Researcher: The target is the mitochondrial 10 kDa heat shock protein: MAKAFRKFLPMFDRVLVERFSAETVTKGGIMIPEKSQGKVLQATVVAVGPGTTNKNGAVTPVSVTVGEKVLLPEYGGTKVVLDDKDYFLFRDADILGKYVE

The starting nanobody, numbered sequentially, is: QVQLQESGGGLVQAGGSLRLSCAASGTTFSLYRMGWYRQAPGKERELVAGITLSGNPKYADSVKSRFTISRDNAKNTVYLQMNSLKPEDTAVYYCAASQFNPDDDDYWGQGTQVTVSS

Predicted structure:
């Protein structure tokens, strides 16, 4: 049986993202503390939940769509490992903004 | 609906190289995780390499350092560069497109034969 990519559906207003790559550099044998290595706050939206449903059955969809580039908060999010790759879950409201064309 | 077509297979001697291409049509290619799979006679289909929406690759241990997956979203194409080929790499190679949502089906190409002679 061929192994497809693992599936994941965020619940409610959660958004799954993939952070941009970052490089770690050690210059001339000097240890650069991990805190001082820039945190990559830019990410691509890879999956979105259905949104939030109120008691009347109305759905407020998430504010982003798959493929959009977003700016993440410095803290928060939950790591999700899929196919040996790190992804991160955020609530829609915690995403700081999206880069528009 | 995504349609996938592989190309670039053929016969090559051990130690040689091939580049496979997979052209996608019918939808926005950039929204899919793309993968290369292979199936040798009498064996199960196995993942060879995958590439995320952001272009981050992953590889099966058996092909690490020898194979390189890449994607060109402007051309709706994913590539598999295969170097230092071994007879064990002989298989039909399939291209696949996938999204995260479990309600969406994966799409598969028809496959291209790669034969590595000793």

Modeller: All structures and binding effects here are computed, not measured, and may be mistaken.

Researcher: In the first trial, how do G to Y at position 50 and F to L at 100 change the nanobody's binding?

Modeller: They leave predicted binding about as is. Y50 adds contacts with target F5 and D83, while L100, in CDR3, keeps the backbone hydrogen bond to target F8 but covers less of the hydrophobic patch around V46. Gain and loss may cancel. The start remains the reference, the best design so far.

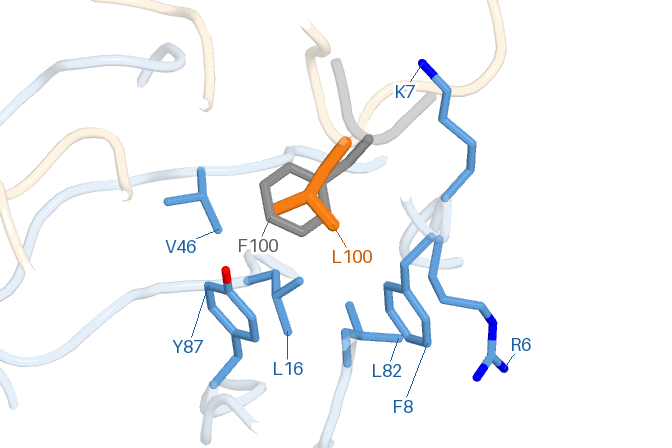
F100L near target F8, V46 and Y87, with the old side chain gray, the new orange and target residues blue. Each close-up shows one of several predicted models, with close polar atoms joined by dashes; only those that persist from model to model count as bonds in the text.

Researcher: Would F to L at 100 with N to Y at 101 bind any differently?

Modeller: Yes, more weakly, the predictions suggest. No reliable pose emerges. L100 was tolerated alongside Y50, so either it needed that support or tyrosine is too bulky where N101 grazed target K7, F8 and L9.

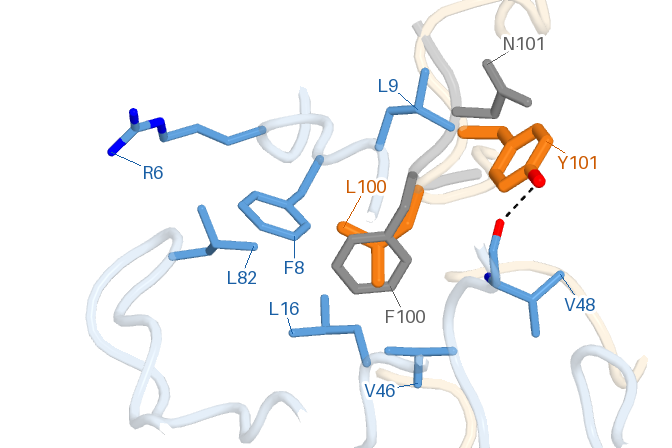
F100L and N101Y near target F8, L9 and V46.

Researcher: Is S to N at 54 with N to Q at 56 a downgrade?

Modeller: No, a predicted upgrade, and the new reference. In CDR2, S54 hydrogen-bonded to target E18 and T44; N54 holds E18 through its own backbone and reaches the backbone of R19. Q56 gives up a bond to target E18, so the longer reach at 54 seems the likelier help.

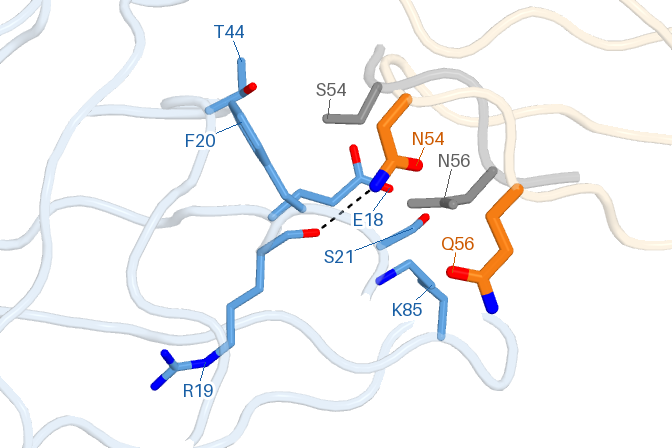
S54N and N56Q near target E18, R19 and T44.

Researcher: Would M to W at 34 and F to N at 100 make the binder better?

Modeller: Probably, yes; this becomes the reference. Either residue at 34 only brushes target F5. N100 keeps the backbone bond to target F8 but packs only against V46. Elsewhere, binder Y37, L53 and N54 gain contacts with target A4, T44 and F20, which may offset that loss.

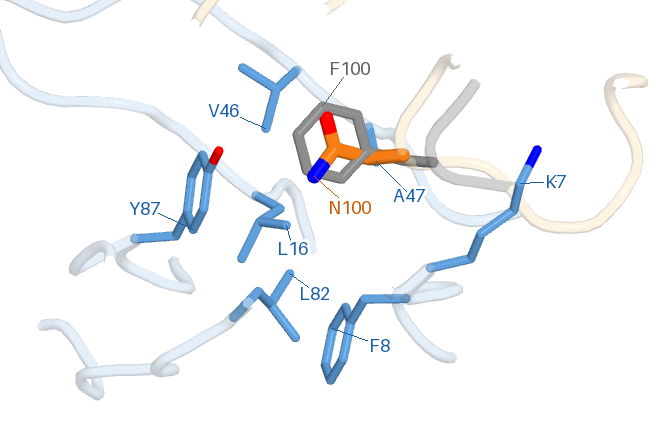
F100N near target F8, V46 and Y87.

Researcher: What do R to D at 33 and N to D at 101 do?

Modeller: They erode predicted binding sharply, leaving no dependable pose. R33, in CDR1, lay against target F5, bonded to the R6 backbone and formed a salt bridge with D83. Aspartate could repel that acid, though D101 may share the blame.

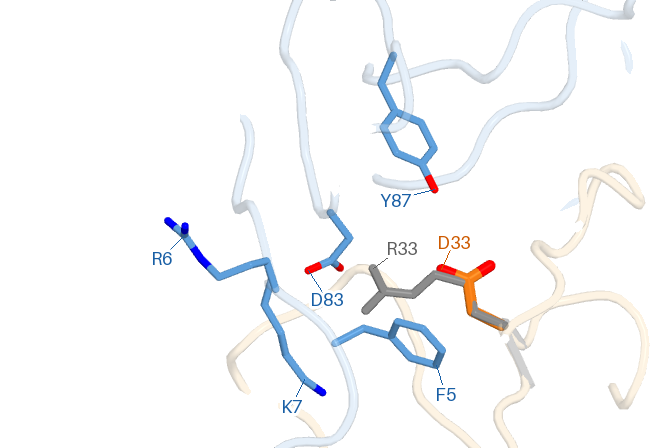
R33D laid onto the reference pose, near target F5, R6 and D83.

Researcher: Would W back to M at 34, with N to H at 100, bind differently?

Modeller: Yes, more strongly in the model, so both carry forward. H100 keeps the target F8 and V46 contacts, and both packs against and hydrogen-bonds to Y87. With M34 restored, only position 100 differs from the third trial's design, so histidine outperforms phenylalanine here, perhaps because a polar ring suits target Y87's hydroxyl.

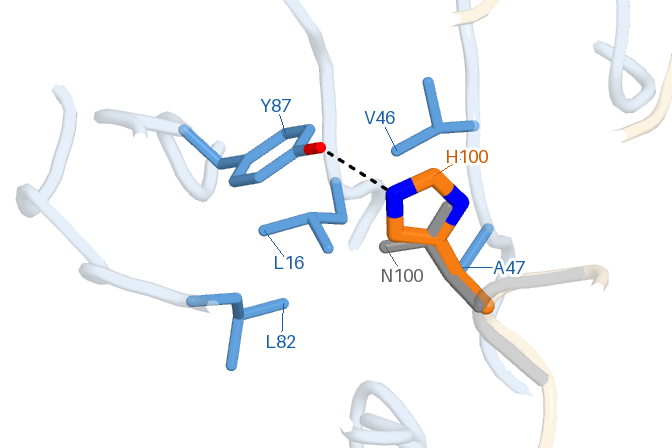
N100H near target V46 and Y87.

Researcher: Should N to S at 54 with D to E at 106 count as a downgrade?

Modeller: Yes, a large predicted one. N54 by now engages target E18, R19, F20 and T44; serine keeps only a bond to E18. In CDR3, E106 loses aspartate's salt bridge to target K7 and bond to the A4 backbone. The charge is unchanged, so length seems to matter.

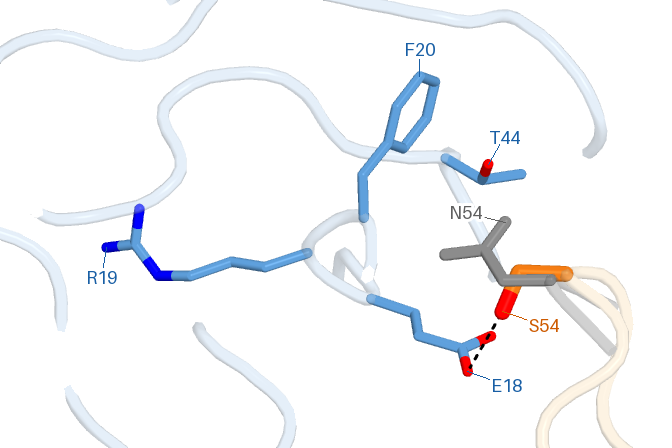
N54S near target E18, R19, F20 and T44.

Researcher: Would N to G at 54 and Q to N at 56 help?

Modeller: Probably not; the design looks far worse. Glycine retains only the backbone bond to target E18. Q56, which in this reference bonds to target E18 and the R19 backbone, loses R19 when shortened. CDR2's hydrogen-bond network thins at both positions.

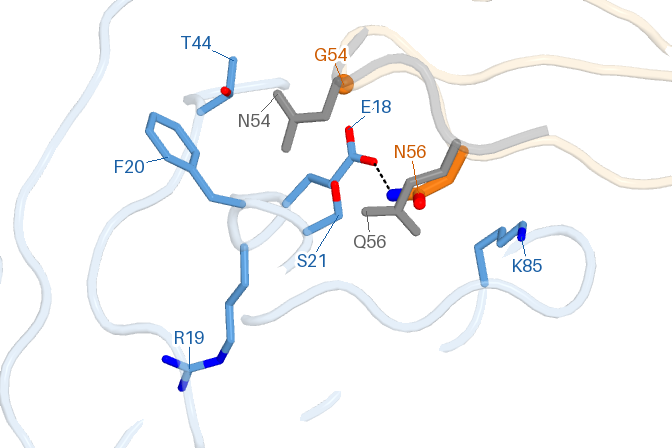
N54G and Q56N near target E18, R19 and F20.

Researcher: How do Q to H at 56 and D to W at 104 affect binding?

Modeller: They boost predicted binding and give a new reference. H56 trades glutamine's hydrogen bonds for packing against target K85, whose long side chain can support a ring. W104, in CDR3, keeps the same backbone bond to target K7. Neither mutation can be credited alone.

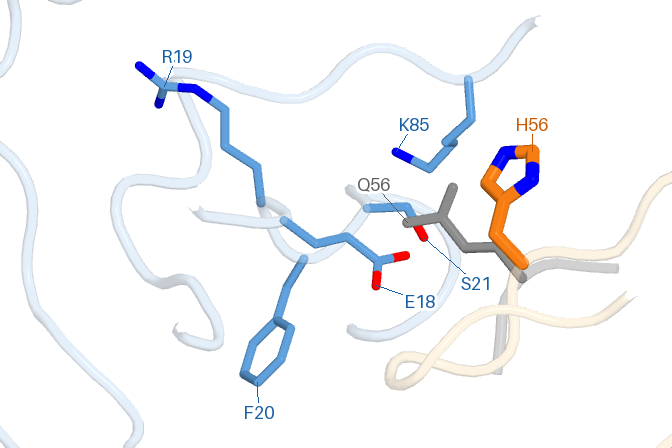
Q56H near target E18, R19 and K85.

Researcher: Would H to Y at 56 with P to I at 102 alter binding?

Modeller: Yes, it is predicted to weaken. Y56 still rests on target K85, but I102 touches only K7, where proline also reached L9. Proline's rigidity may help shape CDR3. Binder K58 also loses a salt bridge to target D84.

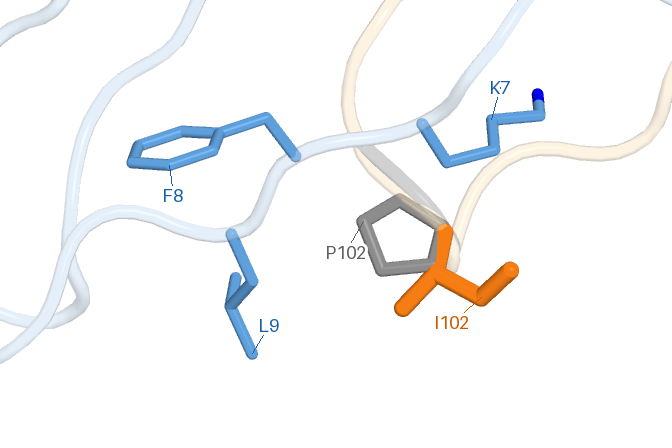
P102I near target K7 and L9.

Researcher: Is L to Y at 31 with S to Q at 98 a step down?

Modeller: No, essentially a lateral move in the predictions, so the reference stays. Y31 extends CDR1's contact from target V66 to G67. Q98 still packs against target F5 but loses serine's hydrogen bond to K7. These may balance.

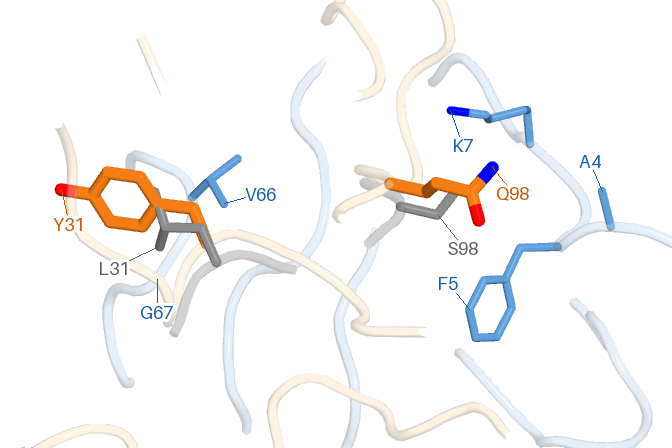
S98Q and L31Y near target F5, K7, V66 and G67.

Researcher: Would T to I at 52 and S to L at 98 improve it?

Modeller: Probably not; it looks much worse. Both mutations remove a hydroxyl, and with them go hydrogen bonds to target E18 and K7. The new side chains pack against target F5, but the pose shifts. Hydrophobic contact apparently cannot replace these polar links.

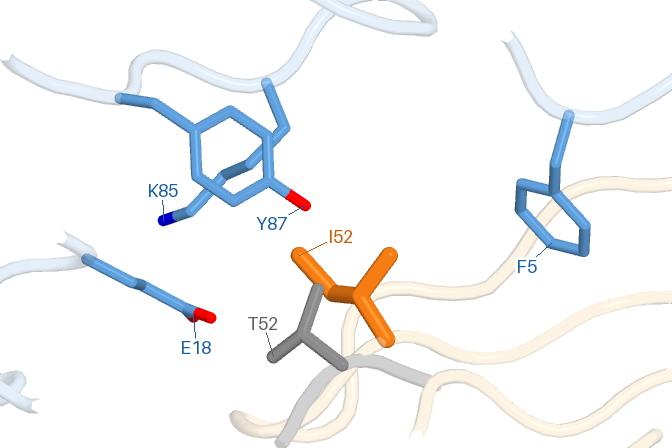
T52I near target F5, E18 and K85.

Researcher: What about R to N at 33 and S to D at 98?

Modeller: Predicted binding falls steeply. N33 keeps target F5 but loses R6 and D83, presumably for lack of arginine's length and charge. D98 scarcely meets target K7 despite the opposite charge, whereas serine bonded to it.

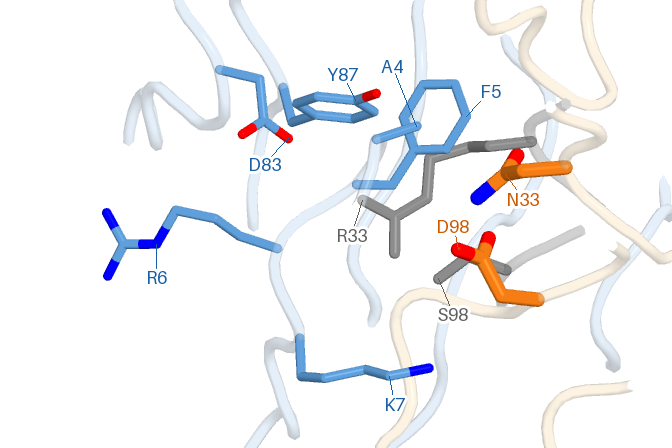
R33N and S98D near target F5, R6, K7 and D83.

Researcher: Would R to K at 33 with D to P at 106 bind any differently?

Modeller: Yes, far more weakly, as modelled. Lysine stays positive yet also loses target R6 and D83, suggesting that arginine's branched tip is needed to hold both. P106 loses target A4 and K7 too, so the causes are entangled.

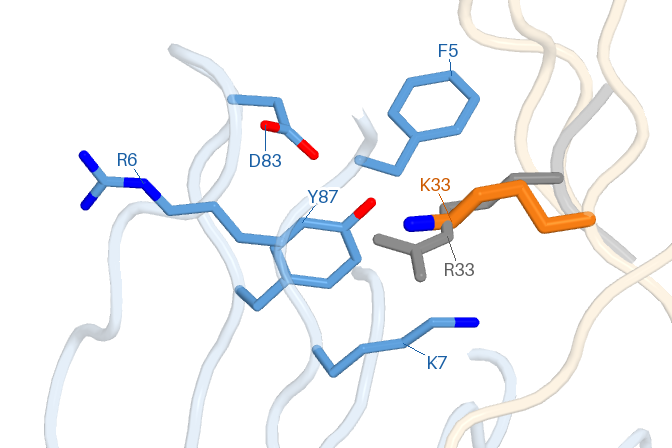
R33K near target F5, R6 and D83.

Researcher: Is G to Y at 35 with N to D at 101 a downgrade?

Modeller: Yes, a severe predicted one, with no trustworthy pose. Both original residues only skim the target, so contacts explain little. Tyrosine may crowd the space near target F5. Every trial changing binder N101 loses the pose, though none changes it alone.

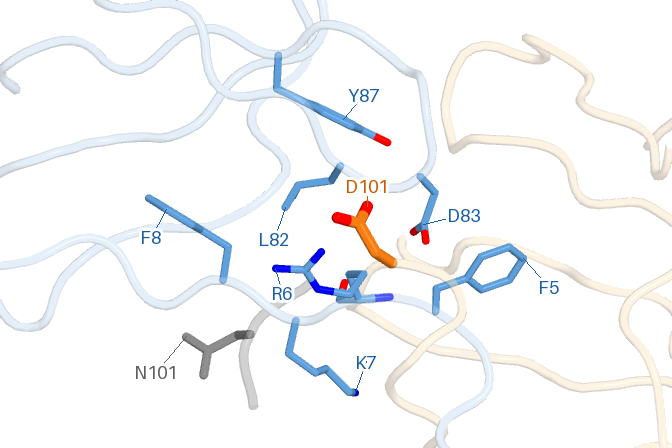
N101D laid onto the reference pose, near target K7 and F8.

Researcher: Would N to S at 54 and Q to R at 99 make it better?

Modeller: Probably not; it looks worse. Serine again loses target R19, F20 and T44. R99 keeps its backbone bond to target K7 but drops glutamine's bond to the V46 backbone.

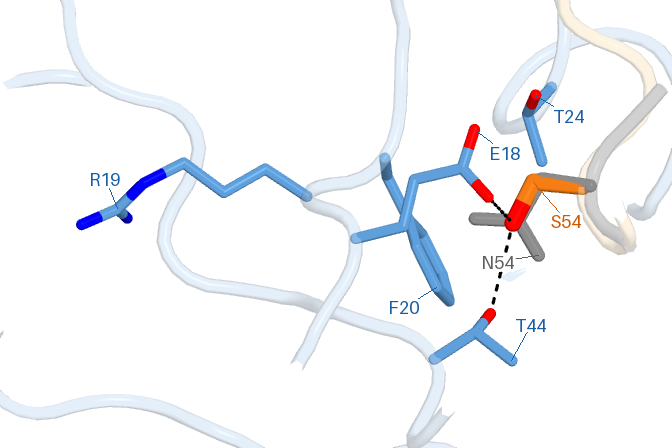
N54S near target E18, R19, F20 and T44.

Researcher: Which design is best overall?

Modeller: The ninth trial's, predicted to be far better than the start, with a confidently modelled interface. It carries N54, H56, H100 and W104: QVQLQESGGGLVQAGGSLRLSCAASGTTFSLYRMGWYRQAPGKERELVAGITLNGHPKYADSVKSRFTISRDNAKNTVYLQMNSLKPEDTAVYYCAASQHNPDWDDYWGQGTQVTVSS

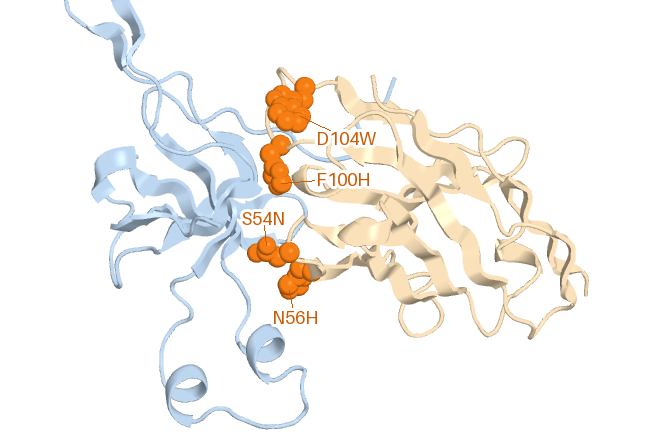
The final complex, with the target pale blue, the binder pale orange and side chains differing from the start as orange spheres.

Researcher: What does this target want from a binder?

Modeller: The predictions favor precisely placed polar side chains. Binder R33 links target F5, R6 and D83, while S98 and D106 hold K7. In CDR2, T52's hydroxyl and N54's amide engage target E18, with N54 also reaching R19, F20 and T44, and H56 rests on K85. At binder position 100, the backbone bond to target F8 persists across several side chains, and histidine adds a bond to Y87.

The predictions argue against replacing binder R33, D106, N101 or P102, shrinking 54, or making 52 and 98 hydrophobic, although those mutations all come in pairs. Preserving charge alone does not appear to be enough.